# Fitting a nanobody to the small subunit of exonuclease VII

The target is the small subunit of bacterial exodeoxyribonuclease 7, and the binder is a 125-residue nanobody.

Target sequence: MAKKTYEDSVKRLEDIVSALERGDASLDESLKLFEEGTKLVSFCNEYLDKAQTKIKELSELEKENEDE

Starting design: QVQLVESGGGSVQAGGSLRLSCAASGQTFSIKGMGWFRQAPGKEREGVAALLRVFGVTYYADSVKGRFTVSLDNAKNTVYLQMNSLKPEDTALYYCAAATRLSFNLLLEEVYDYWGQGTQVTVSA

Predicted complex (target, then binder):
């Protein structure tokens, strides 16, 4: 569920970036896309930070087992 | 293909300020994010500050929060690092980097495709 939501967020972000780079949206539409994009970036950052924290914890546990 | 050229490095006393610049050229339209990294002698290179271009989201290492500010001048394709309240431990070779794919862990070296040659910052006590 969380992985699927992350992947969907990345796809949406790519679409938002493409639309903003084309520059053919109205000012109002561009502001809405910017706001949505910023929220999705925040979600993606948080998701990856949690994943990196989990990976670090597992790596430290693996090192402790090797020492034993 | 993107080329990055850093400038603004130098020597300064503790408490001082420096502003680094990184001018991008080439296929600059492909740049999605830019970041600053540093490497002190005997240490691994570490992320310092970065900016996600389209959304203006910034990232900072804990050791520099409140002292360093990253910014981007889109018209000049130039990213800046304003370094205030400098400390001797900030002494390092500072590198500019550019990512051409949308990425979120912008303080990680692995997300960057292009690198500058580095500019030396030396902070004396």

Residues are numbered sequentially along each chain, not by an antibody scheme. Every structure and binding effect here comes from computation, not measurement.

The nanobody starts out against a largely hydrophobic, helical surface. In its CDR2 loop, F55 nestles among the target's L13, I16, V17, F34, G37 and V41, while Y59 hydrogen-bonds to the target's N45. From CDR3, L102 and F104 extend the nonpolar contact, and K32 in CDR1 forms a salt bridge with the target's E21. Edits are always to the binder, and each design builds on the running best.

## Design 1: F55I and L102V

Together, F55I and L102V are computed to be unfavorable. Binder F55 fills the hydrophobic patch around the target's F34, and L102 lies against the target's L13, E14 and V17. Both replacements are smaller and branch next to the backbone, which may limit their reach. The variant has no reliable pose, and the start remains the running best.

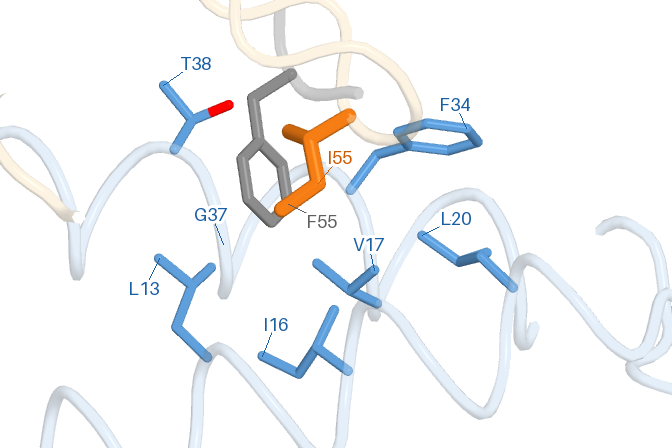
F55I beside target L13, V17, F34 and G37, with the old side chain gray, the new one orange and target residues blue. Each close-up shows one of several predicted models, with close polar atoms joined by dashes; the text counts only contacts that most of the models share.

## Design 2: F55I and F104I

Pairing F55I with F104I is predicted to be severely damaging. Binder F104 covers the target's L13, V41, C44 and L48, so each loop gives up a broad hydrophobic ring. Isoleucine may fit one or both sites poorly, but no dependable pose emerges to show which.

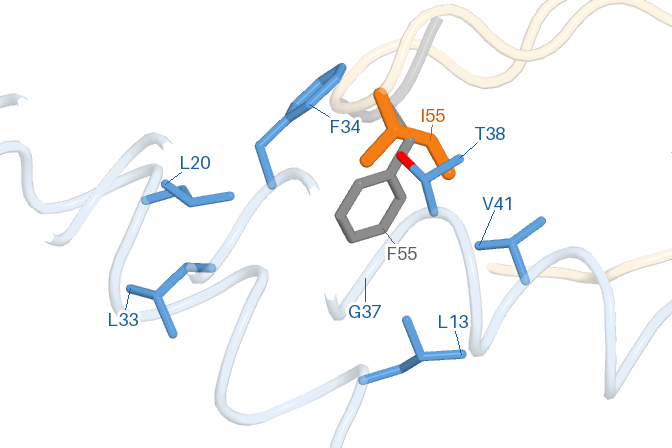
F55I near target L13, F34 and V41, with the variant overlaid on the earlier pose.

## Design 3: V54N and F104Y

The computed effect of V54N with F104Y is strongly unfavorable. Binder V54 rests on the target's L20, and F104 also has nonpolar neighbors. Adding an amide and a hydroxyl plausibly costs water contacts that these surfaces cannot replace, though the new pose is too uncertain to check.

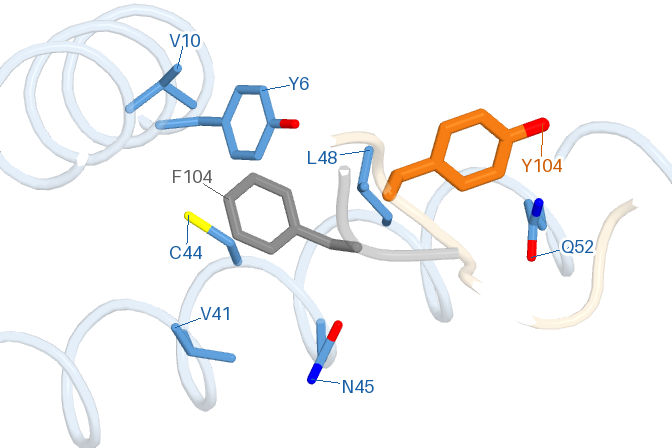
F104Y near target V41, C44 and L48, with the variant superimposed on the earlier pose.

## Design 4: Y59S and F104L

Y59S plus F104L is predicted to be damaging. Serine keeps a hydroxyl but is probably too short to reach the target's N45 as tyrosine does, while leucine offers less surface than phenylalanine. The complex is not modelled with confidence, and either edit could be responsible.

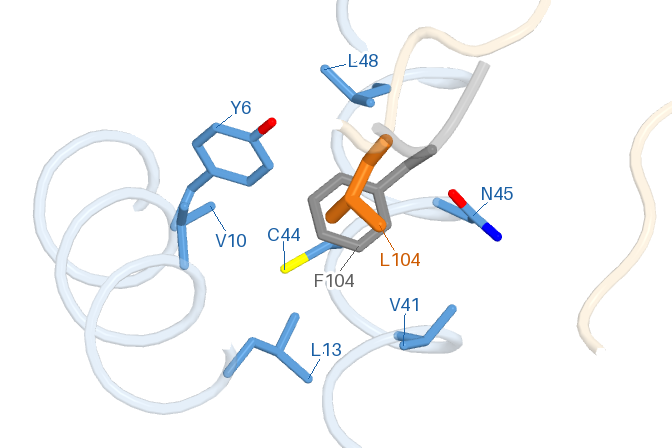
F104L alongside target L13, V41, C44 and L48.

## Design 5: L52Y and Y59S

Combining L52Y with Y59S is computed to be unfavorable. Binder L52 leans on the target's V41, where tyrosine might be too bulky, and serine again removes the ring that meets N45. No trustworthy pose results. The shared Y59S makes position 59 a suspect in this design and the previous one.

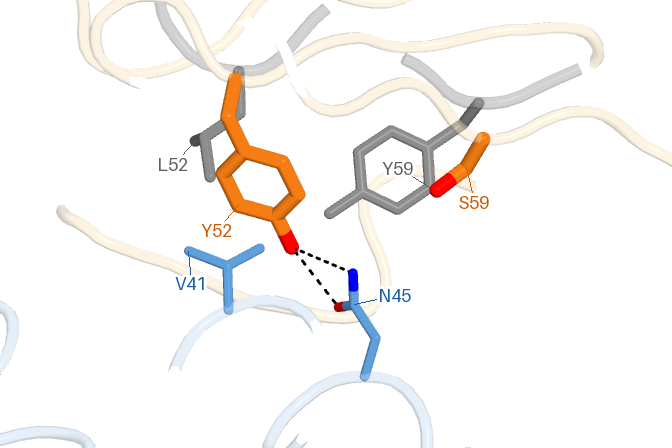
L52Y and Y59S with target V41 and N45.

## Design 6: F104N and L108I

For F104N with L108I, the prediction is heavily damaging. Binder L108, in CDR3, only grazes the target's Q52, and isoleucine is a similar residue. A small polar amide in F104's hydrophobic site seems the likelier problem, although the variant's placement is unresolved.

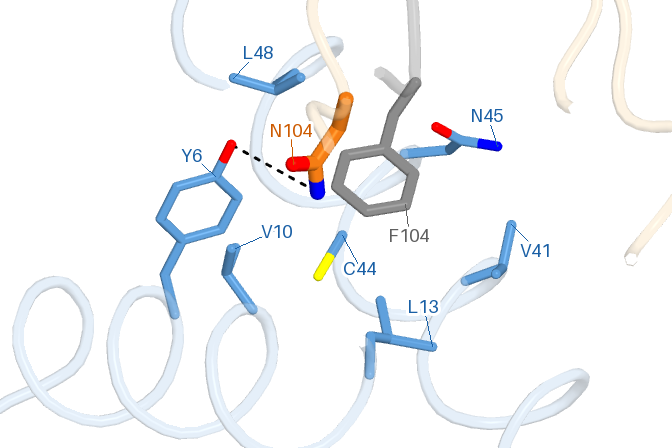
F104N among target L13, V41, C44 and L48.

## Design 7: L102V

On its own, L102V is computed to be unfavorable. Leucine spans the target's L13, E14 and V17, whereas the valine variant finds no convincing pose. This position seems to need more reach than valine has. The edit could also account for the loss in design 1 without help from F55I.

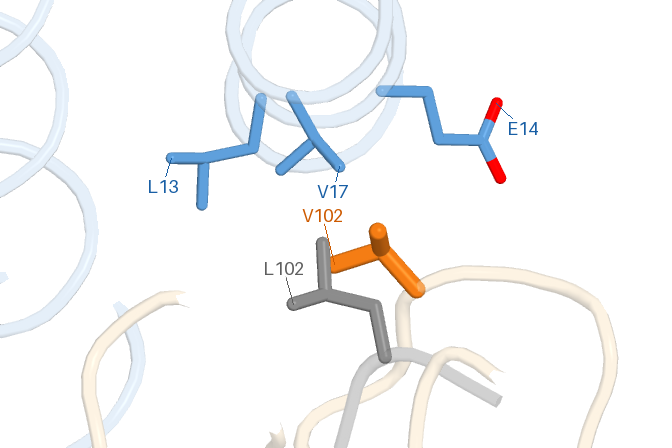
L102V facing target L13, E14 and V17.

## Design 8: F55Y

The single edit F55Y is predicted to be very damaging. It adds just a hydroxyl to the ring seated by the target's F34 and G37, yet the pose becomes unreliable. The patch probably lacks either room or a hydrogen-bonding partner for that group.

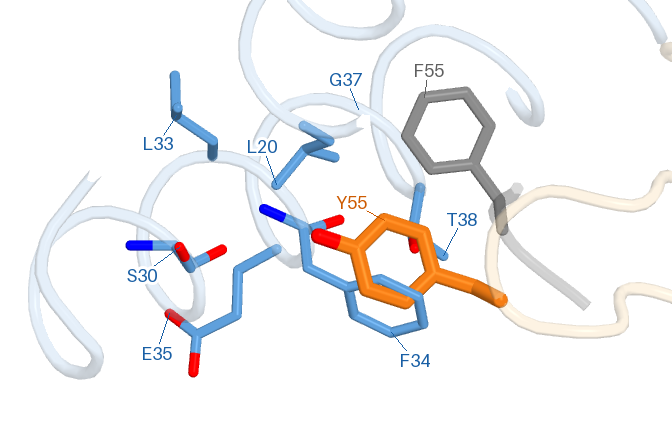
F55Y near target L33, F34 and G37, with the variant laid over the earlier pose.

## Design 9: F55L

F55L is predicted to be advantageous. Leucine keeps the target's V17, F34 and G37 but gives up phenylalanine's contacts with L13, I16 and V41. Meanwhile, binder V54 gains contact with the target's E21, and the backbone of binder N105 hydrogen-bonds to the target's N45.

A smaller, still nonpolar side chain may let the loops settle better, provided it has a suitable shape. F55L is carried forward in the new running best.

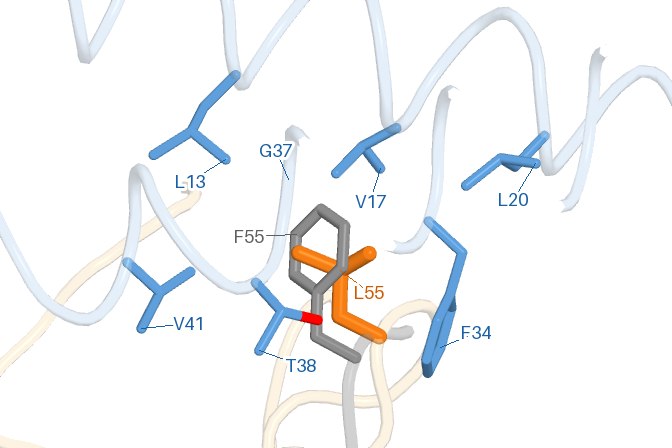
F55L beside target V17, F34, G37 and V41.

## Design 10: F29L and L55V

F29L together with L55V is computed to be highly unfavorable. Binder F29, in CDR1, has no consistent target contact, while L55 touches the target's V17, F34 and G37. Valine may fall short of that patch, though F29L could also disturb its own loop. No credible pose is available to separate these explanations.

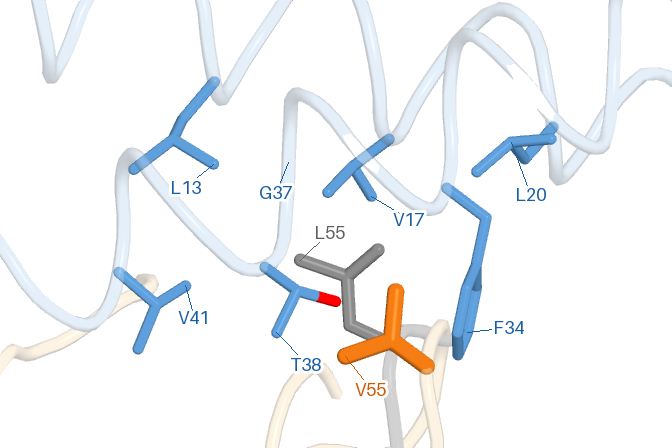
L55V near target V17, F34 and G37, with the variant overlaid on the earlier pose.

## Design 11: V57T and F104L

The pair V57T and F104L is computed to be favorable. Threonine, shaped much like valine, stays against the target's V41. In the running best, F104 touches the target's V10, L13, V41 and C44, but leucine retains only C44, and binder N105 loses its backbone hydrogen bond.

These contacts do not explain the gain, and neither edit can be credited alone. Still, F104L can evidently belong to an improved design, despite design 4. Both edits join the running best.

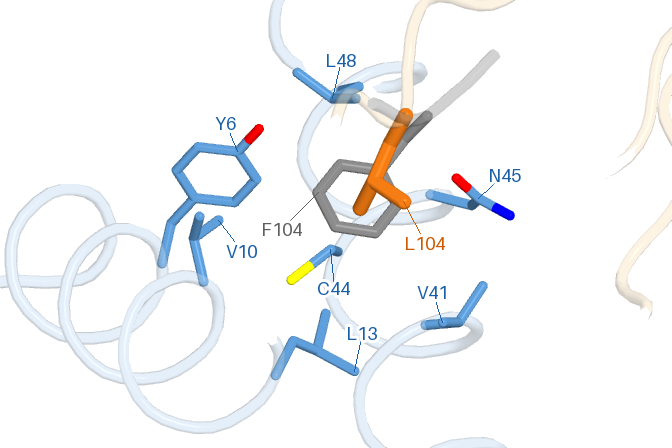
F104L with target V10, L13, V41 and C44.

## Design 12: Y59F

Y59F is predicted to be damaging. Without the hydroxyl, the hydrogen bond to the target's N45 disappears and the ring only brushes that residue. Binder L52 also loses the target's V41. A new salt bridge from binder R53 to the target's E21 apparently cannot compensate, suggesting that the hydroxyl helps secure this edge of the interface.

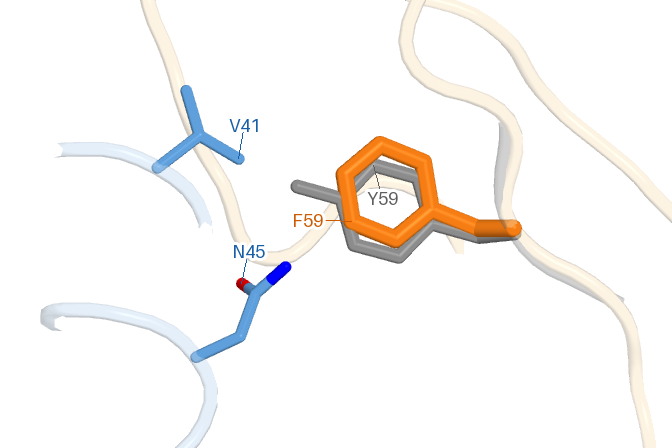
Y59F next to target V41 and N45.

## Design 13: L102F and N105I

L102F with N105I is predicted to be advantageous. In the running best, L102 reaches only the target's L13 and E14, and phenylalanine extends that contact to V17. Position 105 barely meets the target's L48 with either side chain. Binder R53 also gains a salt bridge to the target's E21.

Broader hydrophobic coverage at 102 is a plausible cause, though the edits are not tested separately. This becomes the running best.

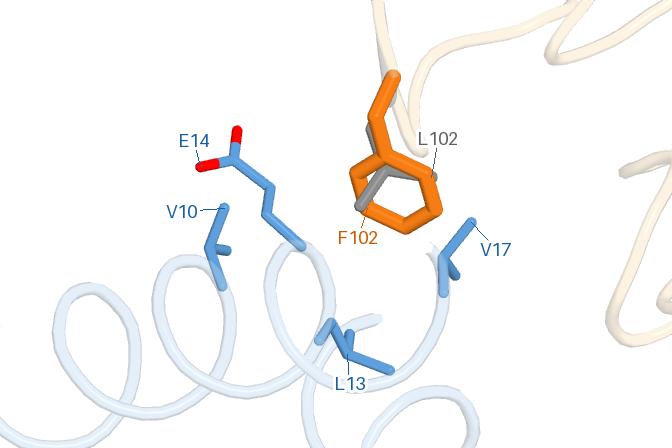
L102F against target V10, L13, E14 and V17.

## Design 14: V54A and F102L

V54A plus F102L is computed to be sharply unfavorable. Binder V54 touches the target's V17, L20 and E21, while alanine keeps only V17. The pose shifts, binder L52 and L55 lose V41 and V17 respectively, and the R53 salt bridge breaks. Since leucine at 102 keeps the same partners as phenylalanine, lost support at 54 looks the likelier cause.

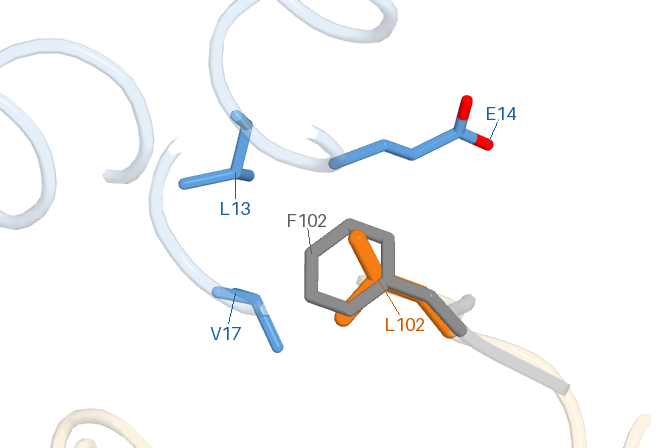
F102L beside target L13, E14 and V17.

## Design 15: T57V and F102L

Reverting two positions with T57V and F102L is predicted to be damaging. Valine touches the target's V41 just as threonine does, but leucine at 102 loses the target's V17. That fits a benefit from the larger ring, without ruling out a contribution from threonine.

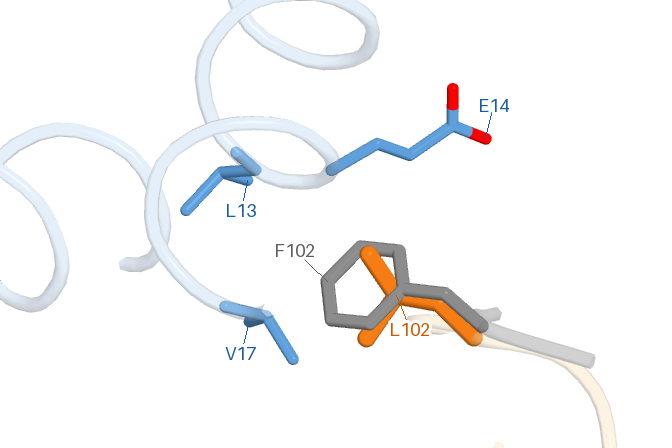
F102L with target L13, E14 and V17.

## Design 16: Y59H and F102W

Y59H and F102W together are computed to be very unfavorable. Histidine is shorter than tyrosine and may miss the target's N45, while tryptophan may overcrowd the surface at L13, E14 and V17. With the pose in doubt, neither edit can be singled out.

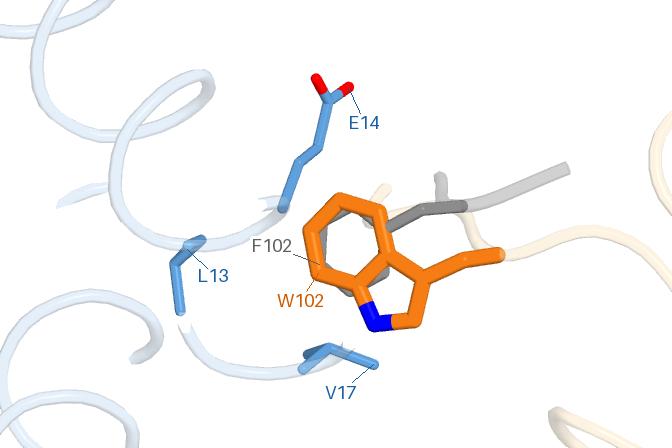
F102W facing target L13, E14 and V17.

## Design 17: Y59D

By itself, Y59D is predicted to be severely damaging. Tyrosine both lies against and hydrogen-bonds to the target's N45, but the short, charged aspartate makes no lasting target contact. Binder L52 lets go of V41, and the R53 salt bridge is lost too. Polarity alone appears insufficient without tyrosine's reach.

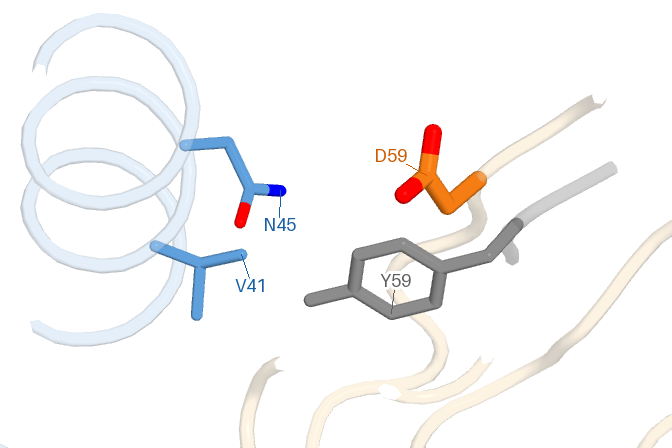
Y59D near target V41 and N45.

## What this target wants

The overall best is design 13, carrying F55L, V57T, L102F, F104L and N105I. Its predicted binding is far better than the start's, and its interface is modelled with moderate confidence.

Final design: QVQLVESGGGSVQAGGSLRLSCAASGQTFSIKGMGWFRQAPGKEREGVAALLRVLGTTYYADSVKGRFTVSLDNAKNTVYLQMNSLKPEDTALYYCAAATRFSLILLLEEVYDYWGQGTQVTVSA

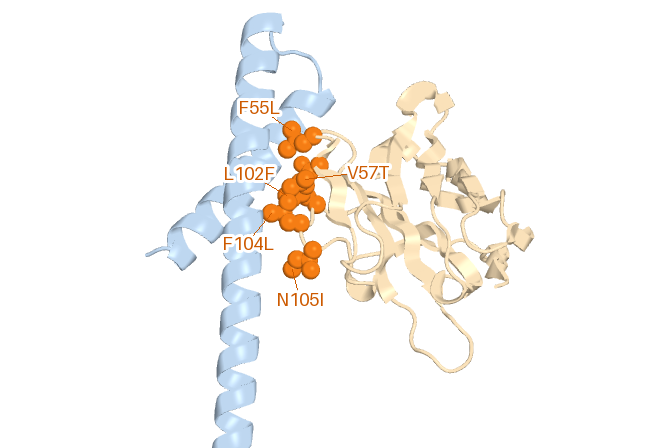
The final complex, with the target pale blue, the binder pale orange and side chains that differ from the start as orange spheres.

The predictions favor well-fitted nonpolar side chains over the target's helices. The clearest case is leucine at binder position 55, against the target's V17, F34 and G37. Phenylalanine at 102 covers the target's L13, E14 and V17, and valine at 54 meets V17, L20 and E21. Binder L52 and T57 rest on the target's V41, with L104 against V41 and C44. The residues at 57, 102, 104 and 105 arrive in pairs, so their individual value is less certain.

Around this core, the predictions favor keeping polar anchors. Binder Y59 supplies both a ring and a hydrogen bond to the target's N45, and every design replacing it fares worse. Binder K32 and R53 pair with the target's E21.

Single edits argue against tyrosine at 55, valine at 102, and phenylalanine or aspartate at 59. Paired edits suggest also avoiding isoleucine or valine at 55, alanine or asparagine at 54, tryptophan at 102, and isoleucine or polar residues at 104.